# Designing a minibinder against a gp53-like domain

The target is a gp53-like domain-containing protein from Enterobacteriaceae, and the sequence here may be just one domain of it.

Target sequence: MMSGNGYIYIPCIATTGNPVKLMLQRGTVATQKGADAGYALPFAFPYAGLFATGNRGTSGYNAAMNVRIASRTHISIQNWLPSGEGTEDCCFIALGY

Starting binder, 64 residues: MSELEKFFEKNPEIKEMLEKMQEHLNEEGRLELEFDEETKKFVLTVIVRDDGKDKEYIFIIEEV

Predicted complex (target, then binder):
Amino acid sequence: MMSGNGYIYIPCIATTGNPVKLMLQRGTVATQKGADAGYALPFAFPYAGLFATGNRGTSGYNAAMNVRIASRTHISIQNWLPSGEGTEDCCFIALGY
Amino acid sequence: MSELEKFFEKNPEIKEMLEKMQEHLNEEGRLELEFDEETKKFVLTVIVRDDGKDKEYIFIIEEV
């Protein structure tokens, strides 16, 4: 079961022959309005990130957020709100190993 | 009972994980789990869309 900032995994063998953990993690980050920036994952992937997605995590007005893997340690989030003071939360999930 | 059903019965947490992963991948990706009769191992294929292209990652599930 996932909770808060957390992860679950399946122990596997990658095509490289290495034993790995295929991991799904989730979290929430405060993102800069109007910026496309990197944010640390709650749990760094030992080898690589494969996929990430997410969106604004609060009710109210709609806001587009482009979420994708940046590296094994970071995701990139483009916050499409106009530049301004404060942040907006993005709820995300990331898959990797 | 099929080999897949037996596996999920023994590993309900893995079943739940795969279902949640598939749910979150939505239209951006797909998980396929197949029992390889020749090796007697489960093969997990992860297909994700990256920059307009499908990328495929293949894993063999280890028994815990």

The site is a largely hydrophobic surface made mostly of strands. The binder's third strand pairs with the target's backbone at P11 and I13, while its second helix lies against target I10, L24, I93 and L95. All structures and effects on binding are computed, not measured.

Each mutant is built on, and compared with, the best design so far, called the incumbent. Mutations always refer to the binder.

## 1. E62L

When E62L is introduced, predicted binding improves. This loop residue, just past the third strand, keeps its backbone hydrogen bond to target P11 and its packing on P11, C12 and I13. Leucine probably suits these nonpolar neighbours better than a charged glutamate. E62L is carried forward.

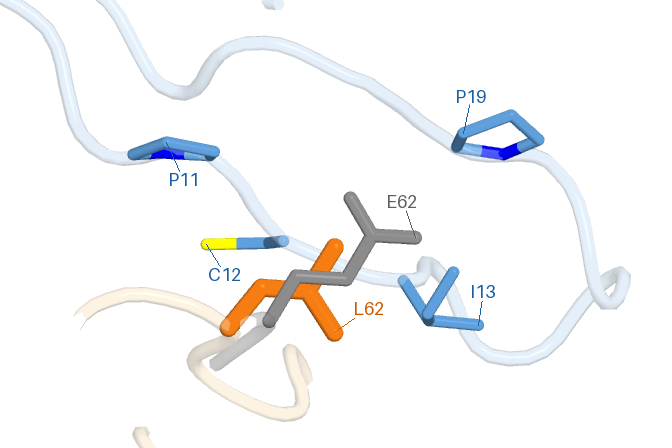
E62L beside target P11, C12, I13 and P19, with the old side chain gray, the new one orange and target residues blue. The close-ups each come from a single predicted structure, whose polar contacts are dashed; the discussion ignores those that don't recur across predictions.

## 2. F59L+L62H+E63N

The binder is changed by F59L+L62H+E63N, and predicted binding falls sharply, leaving no reliable pose. F59, on the third strand, had packed against target C12, V20, L22, L50 and Y97. Leucine may underfill that space, and histidine brings polarity back to position 62. E63 only grazed target P11. The three effects cannot be separated.

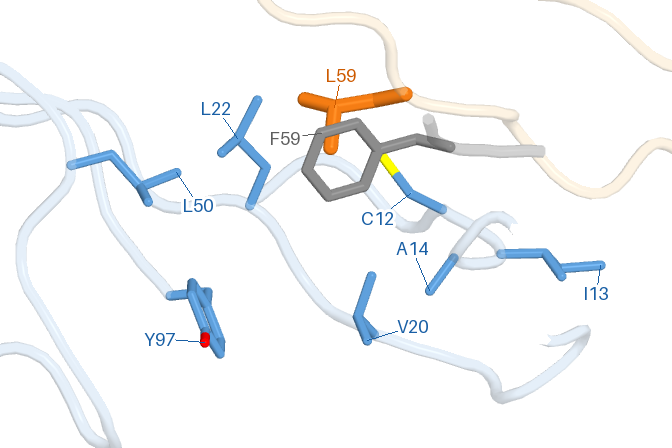
F59L among target C12, I13, A14, V20, L22, L50 and Y97.

## 3. V48P

The computed verdict on V48P is worse binding. The loop valine brushes target L50 and F51, whereas proline brushes only L50. The second helix also shifts, gaining contacts with target I8, F51 and I93 while binder M17 loses target I10. These mixed changes offer no clear explanation.

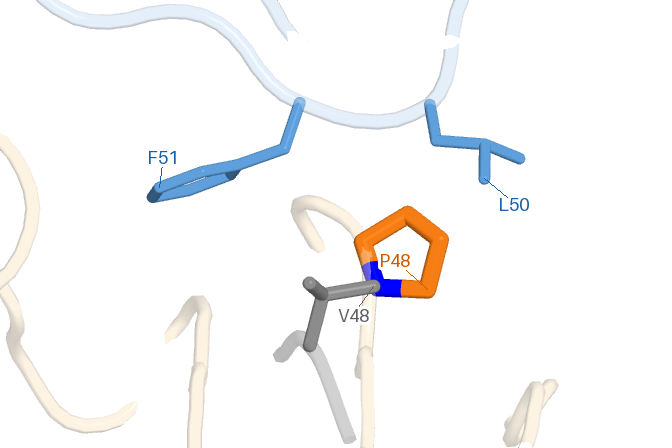
V48P next to target L50 and F51.

## 4. I14A

Checked in silico, I14A looks like a major downgrade, with no dependable placement on the target. I14 reaches from the second helix to target I10. Cutting it to a methyl group likely leaves a gap in the hydrophobic packing.

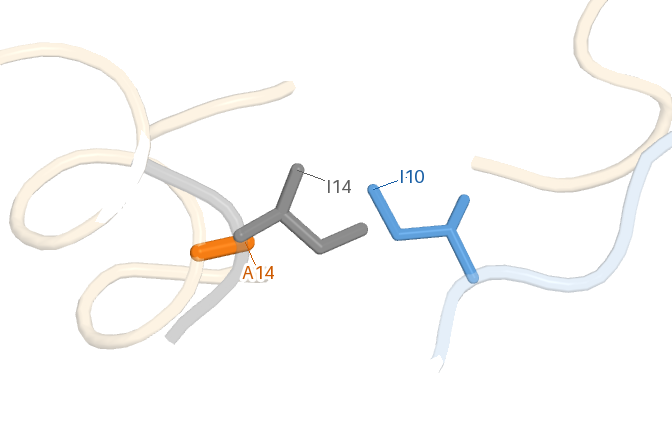
I14A laid onto the earlier design's pose, near target I10.

## 5. G29E+I58R+I60T

With G29E+I58R+I60T in the incumbent, modelled binding improves. On the third strand, I58 only packed on target T15, but R58 hydrogen-bonds to it, including backbone to backbone. T60 keeps the backbone bond to target I13, and loop residue E29 now grazes target F51. Binder I14 gains target I8 and L24, while M17 trades I8 and I10 for M2.

Longer strand pairing is a plausible cause, though no mutation is tested alone. All three are kept.

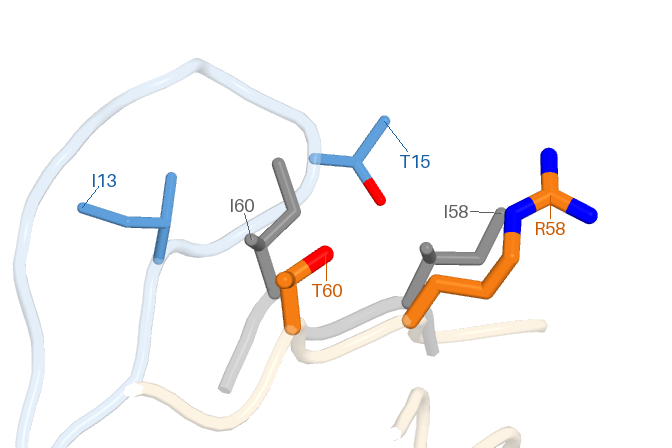
I58R and I60T alongside target I13 and T15.

## 6. M17I+E29K

M17I+E29K is applied, and what follows is a severe predicted impairment with no credible pose. From the second helix, M17 had reached target M2, L24, Q25 and I93, a spread that the shorter, branched isoleucine may not cover. E29 hardly met target F51, but its charge reversal could also contribute.

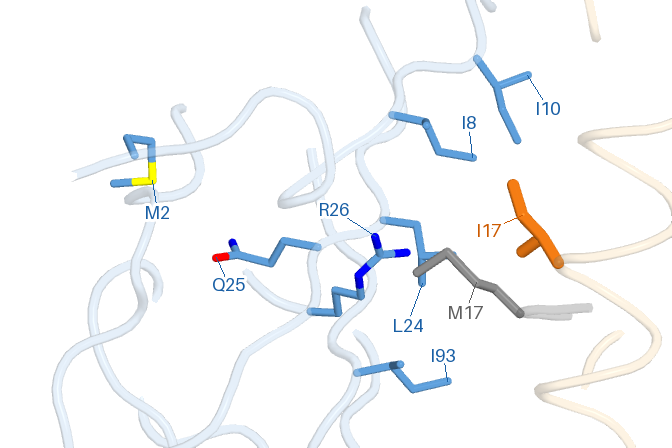
M17I with target M2, I8, I10, L24, Q25, R26 and I93.

## 7. R58P+T60I

For R58P+T60I, the predicted verdict is far worse, and the complex is no longer modelled with confidence. These positions had paired with the backbone of target T15 and I13. Proline lacks an amide hydrogen and distorts strands, making it the likelier culprit, especially as earlier incumbents tolerated I60.

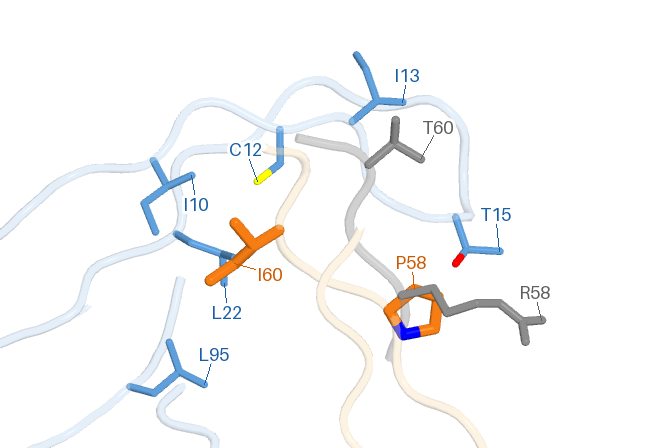
R58P and T60I laid onto the earlier design's pose, with target I10, C12, I13, T15, L22 and L95.

## 8. L62Y

In silico, L62Y looks like a downgrade. Tyrosine retains the backbone bond to target P11 and the packing on C12 and I13, but stops packing on P11 itself. Binder E13 gains a contact with target I8. The large ring probably fits this spot less snugly than leucine.

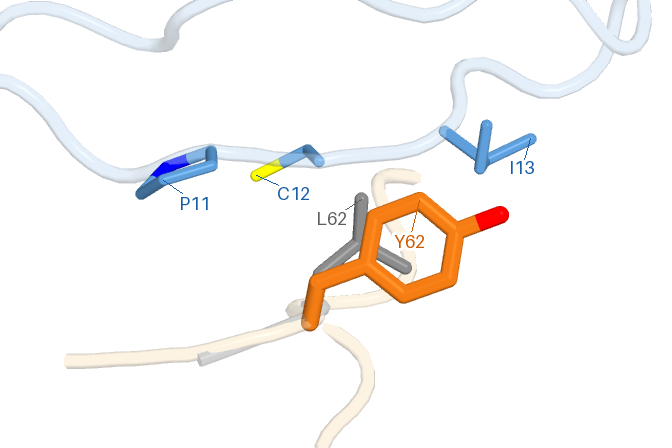
L62Y beside target P11, C12 and I13.

## 9. V48I

When V48I is introduced, predicted binding declines. In this incumbent V48 packs on target F51. Isoleucine packs on L50 instead, and binder M17 loses target M2. As in mutant 3, position 48 gives up F51, suggesting that this contact matters.

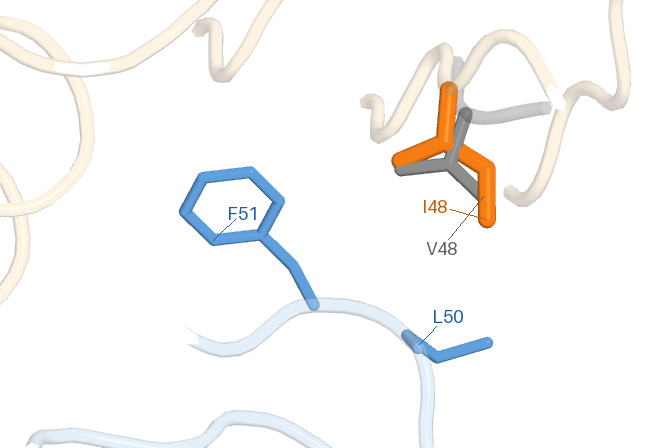
V48I next to target L50 and F51.

## 10. V46A+V48P

The binder is changed by V46A+V48P, and computed binding is enhanced. Position 46, on the second strand, moves from target L50 to F51, while P48 packs on both. Binder E29 and L31 also settle against F51, and M17 exchanges target M2 and Q25 for I8.

V48P alone did worse in an earlier background, so the smaller alanine may make room for proline and its neighbours to close around F51. V46A is never tested alone. Both mutations are carried forward.

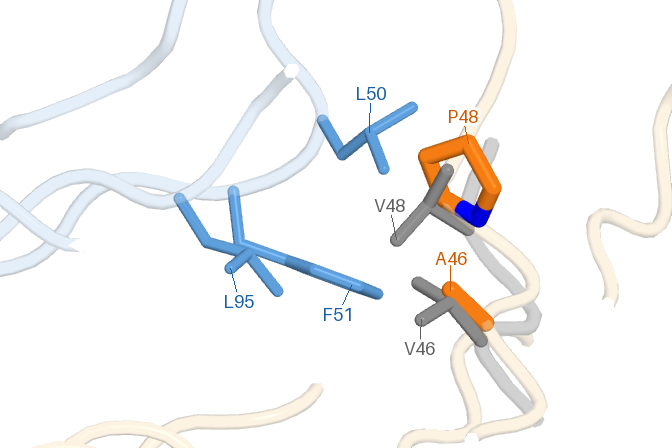
V46A and V48P with target L50, F51 and L95.

## 11. R30K

The modelled verdict on R30K is steady binding. Either residue at this first-strand position makes only glancing contact with target F51, and the charge is unchanged. The incumbent keeps R30.

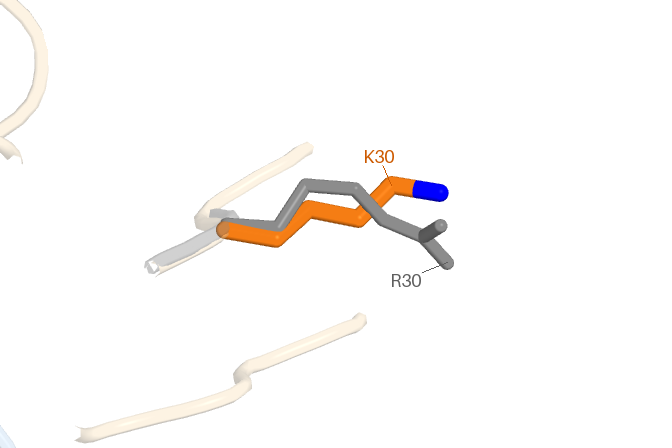
R30K, with no target residue close enough to be drawn.

## 12. A46S+I61L

Checked computationally, A46S+I61L looks like a large downgrade, with no trustworthy pose. A46 had packed on target F51, and third-strand I61 on target I10. Serine puts a hydroxyl into a nonpolar contact, while leucine changes shape and favors strands less than isoleucine. Either or both could be responsible.

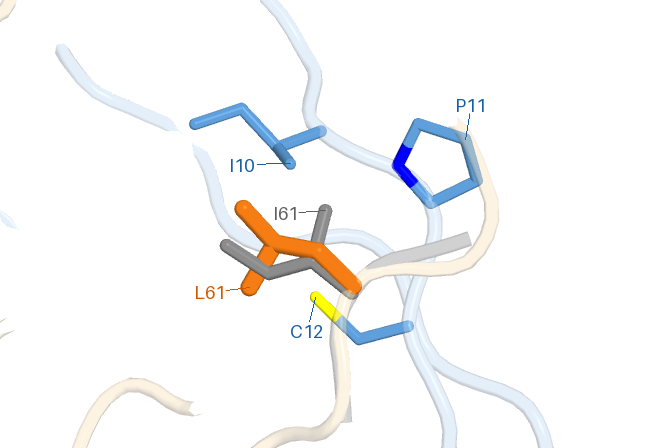
I61L near target I10, P11 and C12.

## 13. L18K+M21E

With L18K+M21E introduced, predicted binding drops steeply and the pose becomes uncertain. Both sit on the second helix, where L18 had packed on target L24, and M21 on target F51, I93, A94 and L95. Burying charges against this greasy surface is probably too costly.

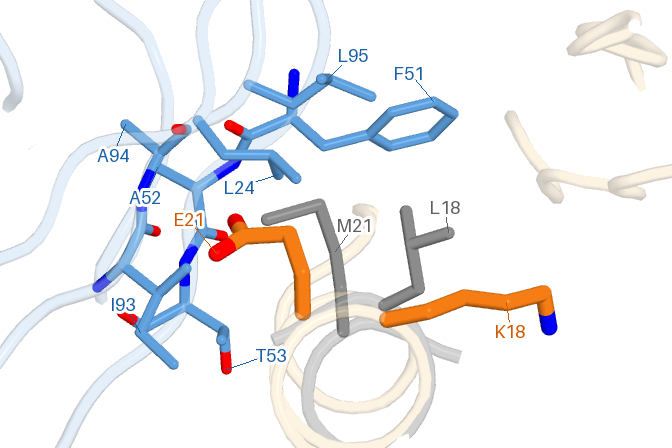
L18K and M21E laid onto the earlier design's pose, with target L24, F51, A52, T53, I93, A94 and L95.

## 14. M21L

M21L is applied, and what follows is a predicted gain in binding. Leucine keeps target F51 and I93 but exchanges A94 and L95 for A52 and T53. Binder H24 switches from packing on T53 to hydrogen-bonding with it. The more compact, still hydrophobic side chain may seat the helix better. M21L joins the incumbent.

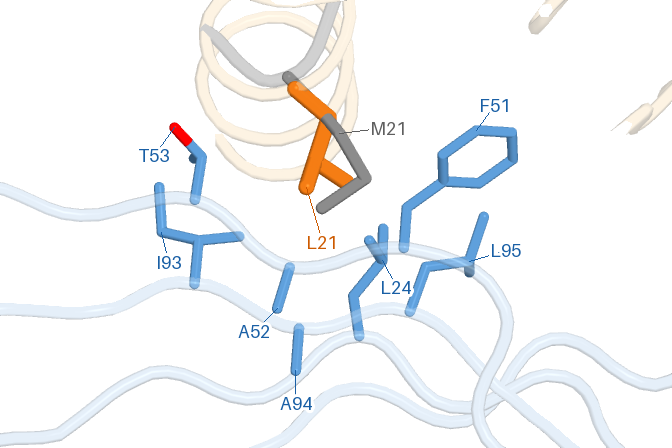
M21L among target L24, F51, A52, T53, I93, A94 and L95.

## 15. K10R+E23N+E37K

For K10R+E23N+E37K, the computed verdict is about even. These positions, in the first helix, the second helix and a loop, have no consistent target contact before or after, which likely explains the result. Binder H24 regains packing on target T53, but the incumbent stands.

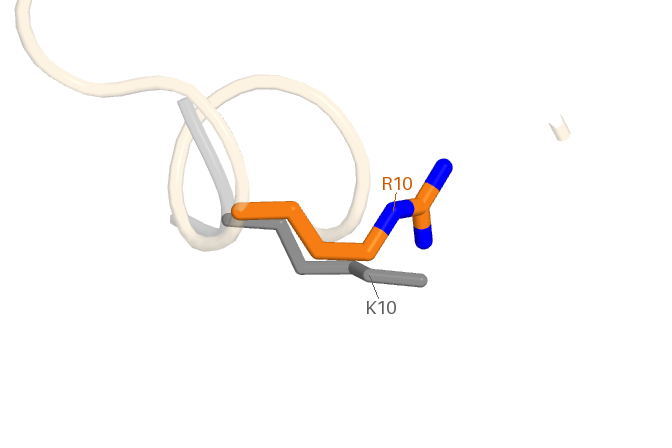
K10R, with no target residue near enough to be drawn.

## 16. L25F+R58F

In silico, L25F+R58F looks like a heavy downgrade, with no convincing pose. Loop residue L25 had packed on target F51, and R58 had paired with the backbone of target T15. A ring at 25 may crowd the residues around F51, and one at 58 may disturb the strand pairing. Neither is isolated.

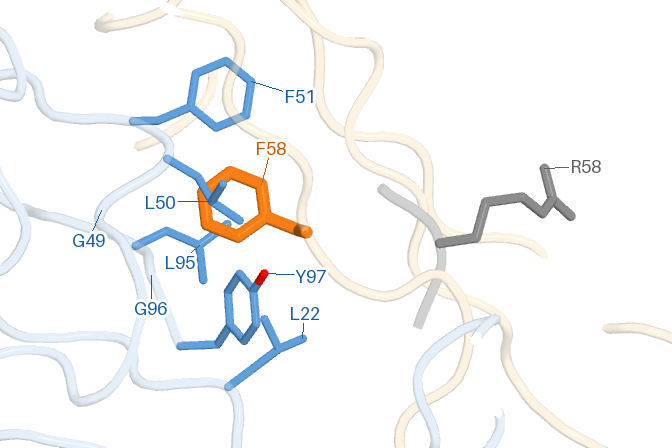
R58F laid onto the earlier design's pose, with target L22, G49, L50, F51, L95, G96 and Y97.

## The best design

Mutant 14 is the best overall, carrying M21L+G29E+V46A+V48P+I58R+I60T+E62L. It is predicted to bind far better than the start, with a confidently modelled interface.

Final sequence: MSELEKFFEKNPEIKEMLEKLQEHLNEEERLELEFDEETKKFVLTAIPRDDGKDKEYRFTILEV

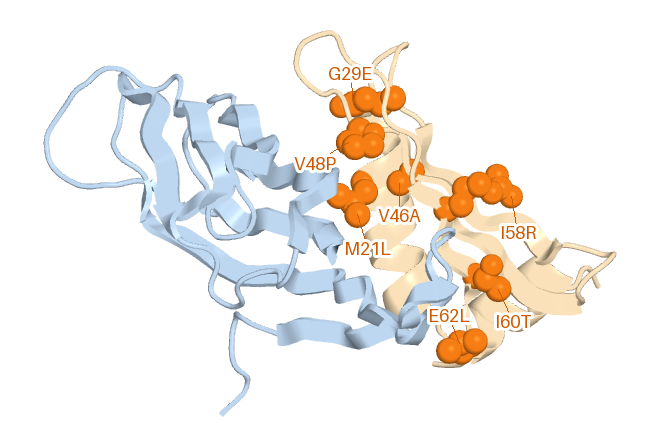
The final complex, with the target pale blue, the binder pale orange and side chains that differ from the start as orange spheres.

## What this target wants

The predictions favor a binder strand whose positions 58, 60 and 62 pair with the backbone of target T15, I13 and P11. Arginine, threonine and leucine fill these positions in the best design. Between them, F59 sits among target C12, A14, V20, L22, L50 and Y97, and I61 covers target I10.

On the second helix, they favor sizeable hydrophobic side chains: I14 against target I8, I10 and L24, M17 against L24 and I93, and L21 against F51 to T53. Polar contacts accompany these, with binder E16 forming a salt bridge to target R26 and H24 a hydrogen bond to T53. Target F51 appears best enclosed by binder L21, L25, E29, L31 and the compact pair A46 and P48.

The predictions disfavor alanine at 14, tyrosine at 62, and isoleucine or proline at 48 while 46 remains valine. Combined mutants add less certain warnings against charges at 18 and 21, proline at 58, aromatics at 25 and 58, a polar residue at 46 or 62, and reshaping M17, F59 or I61. The substitutions tried at the peripheral positions 10, 23, 30 and 37 make little predicted difference.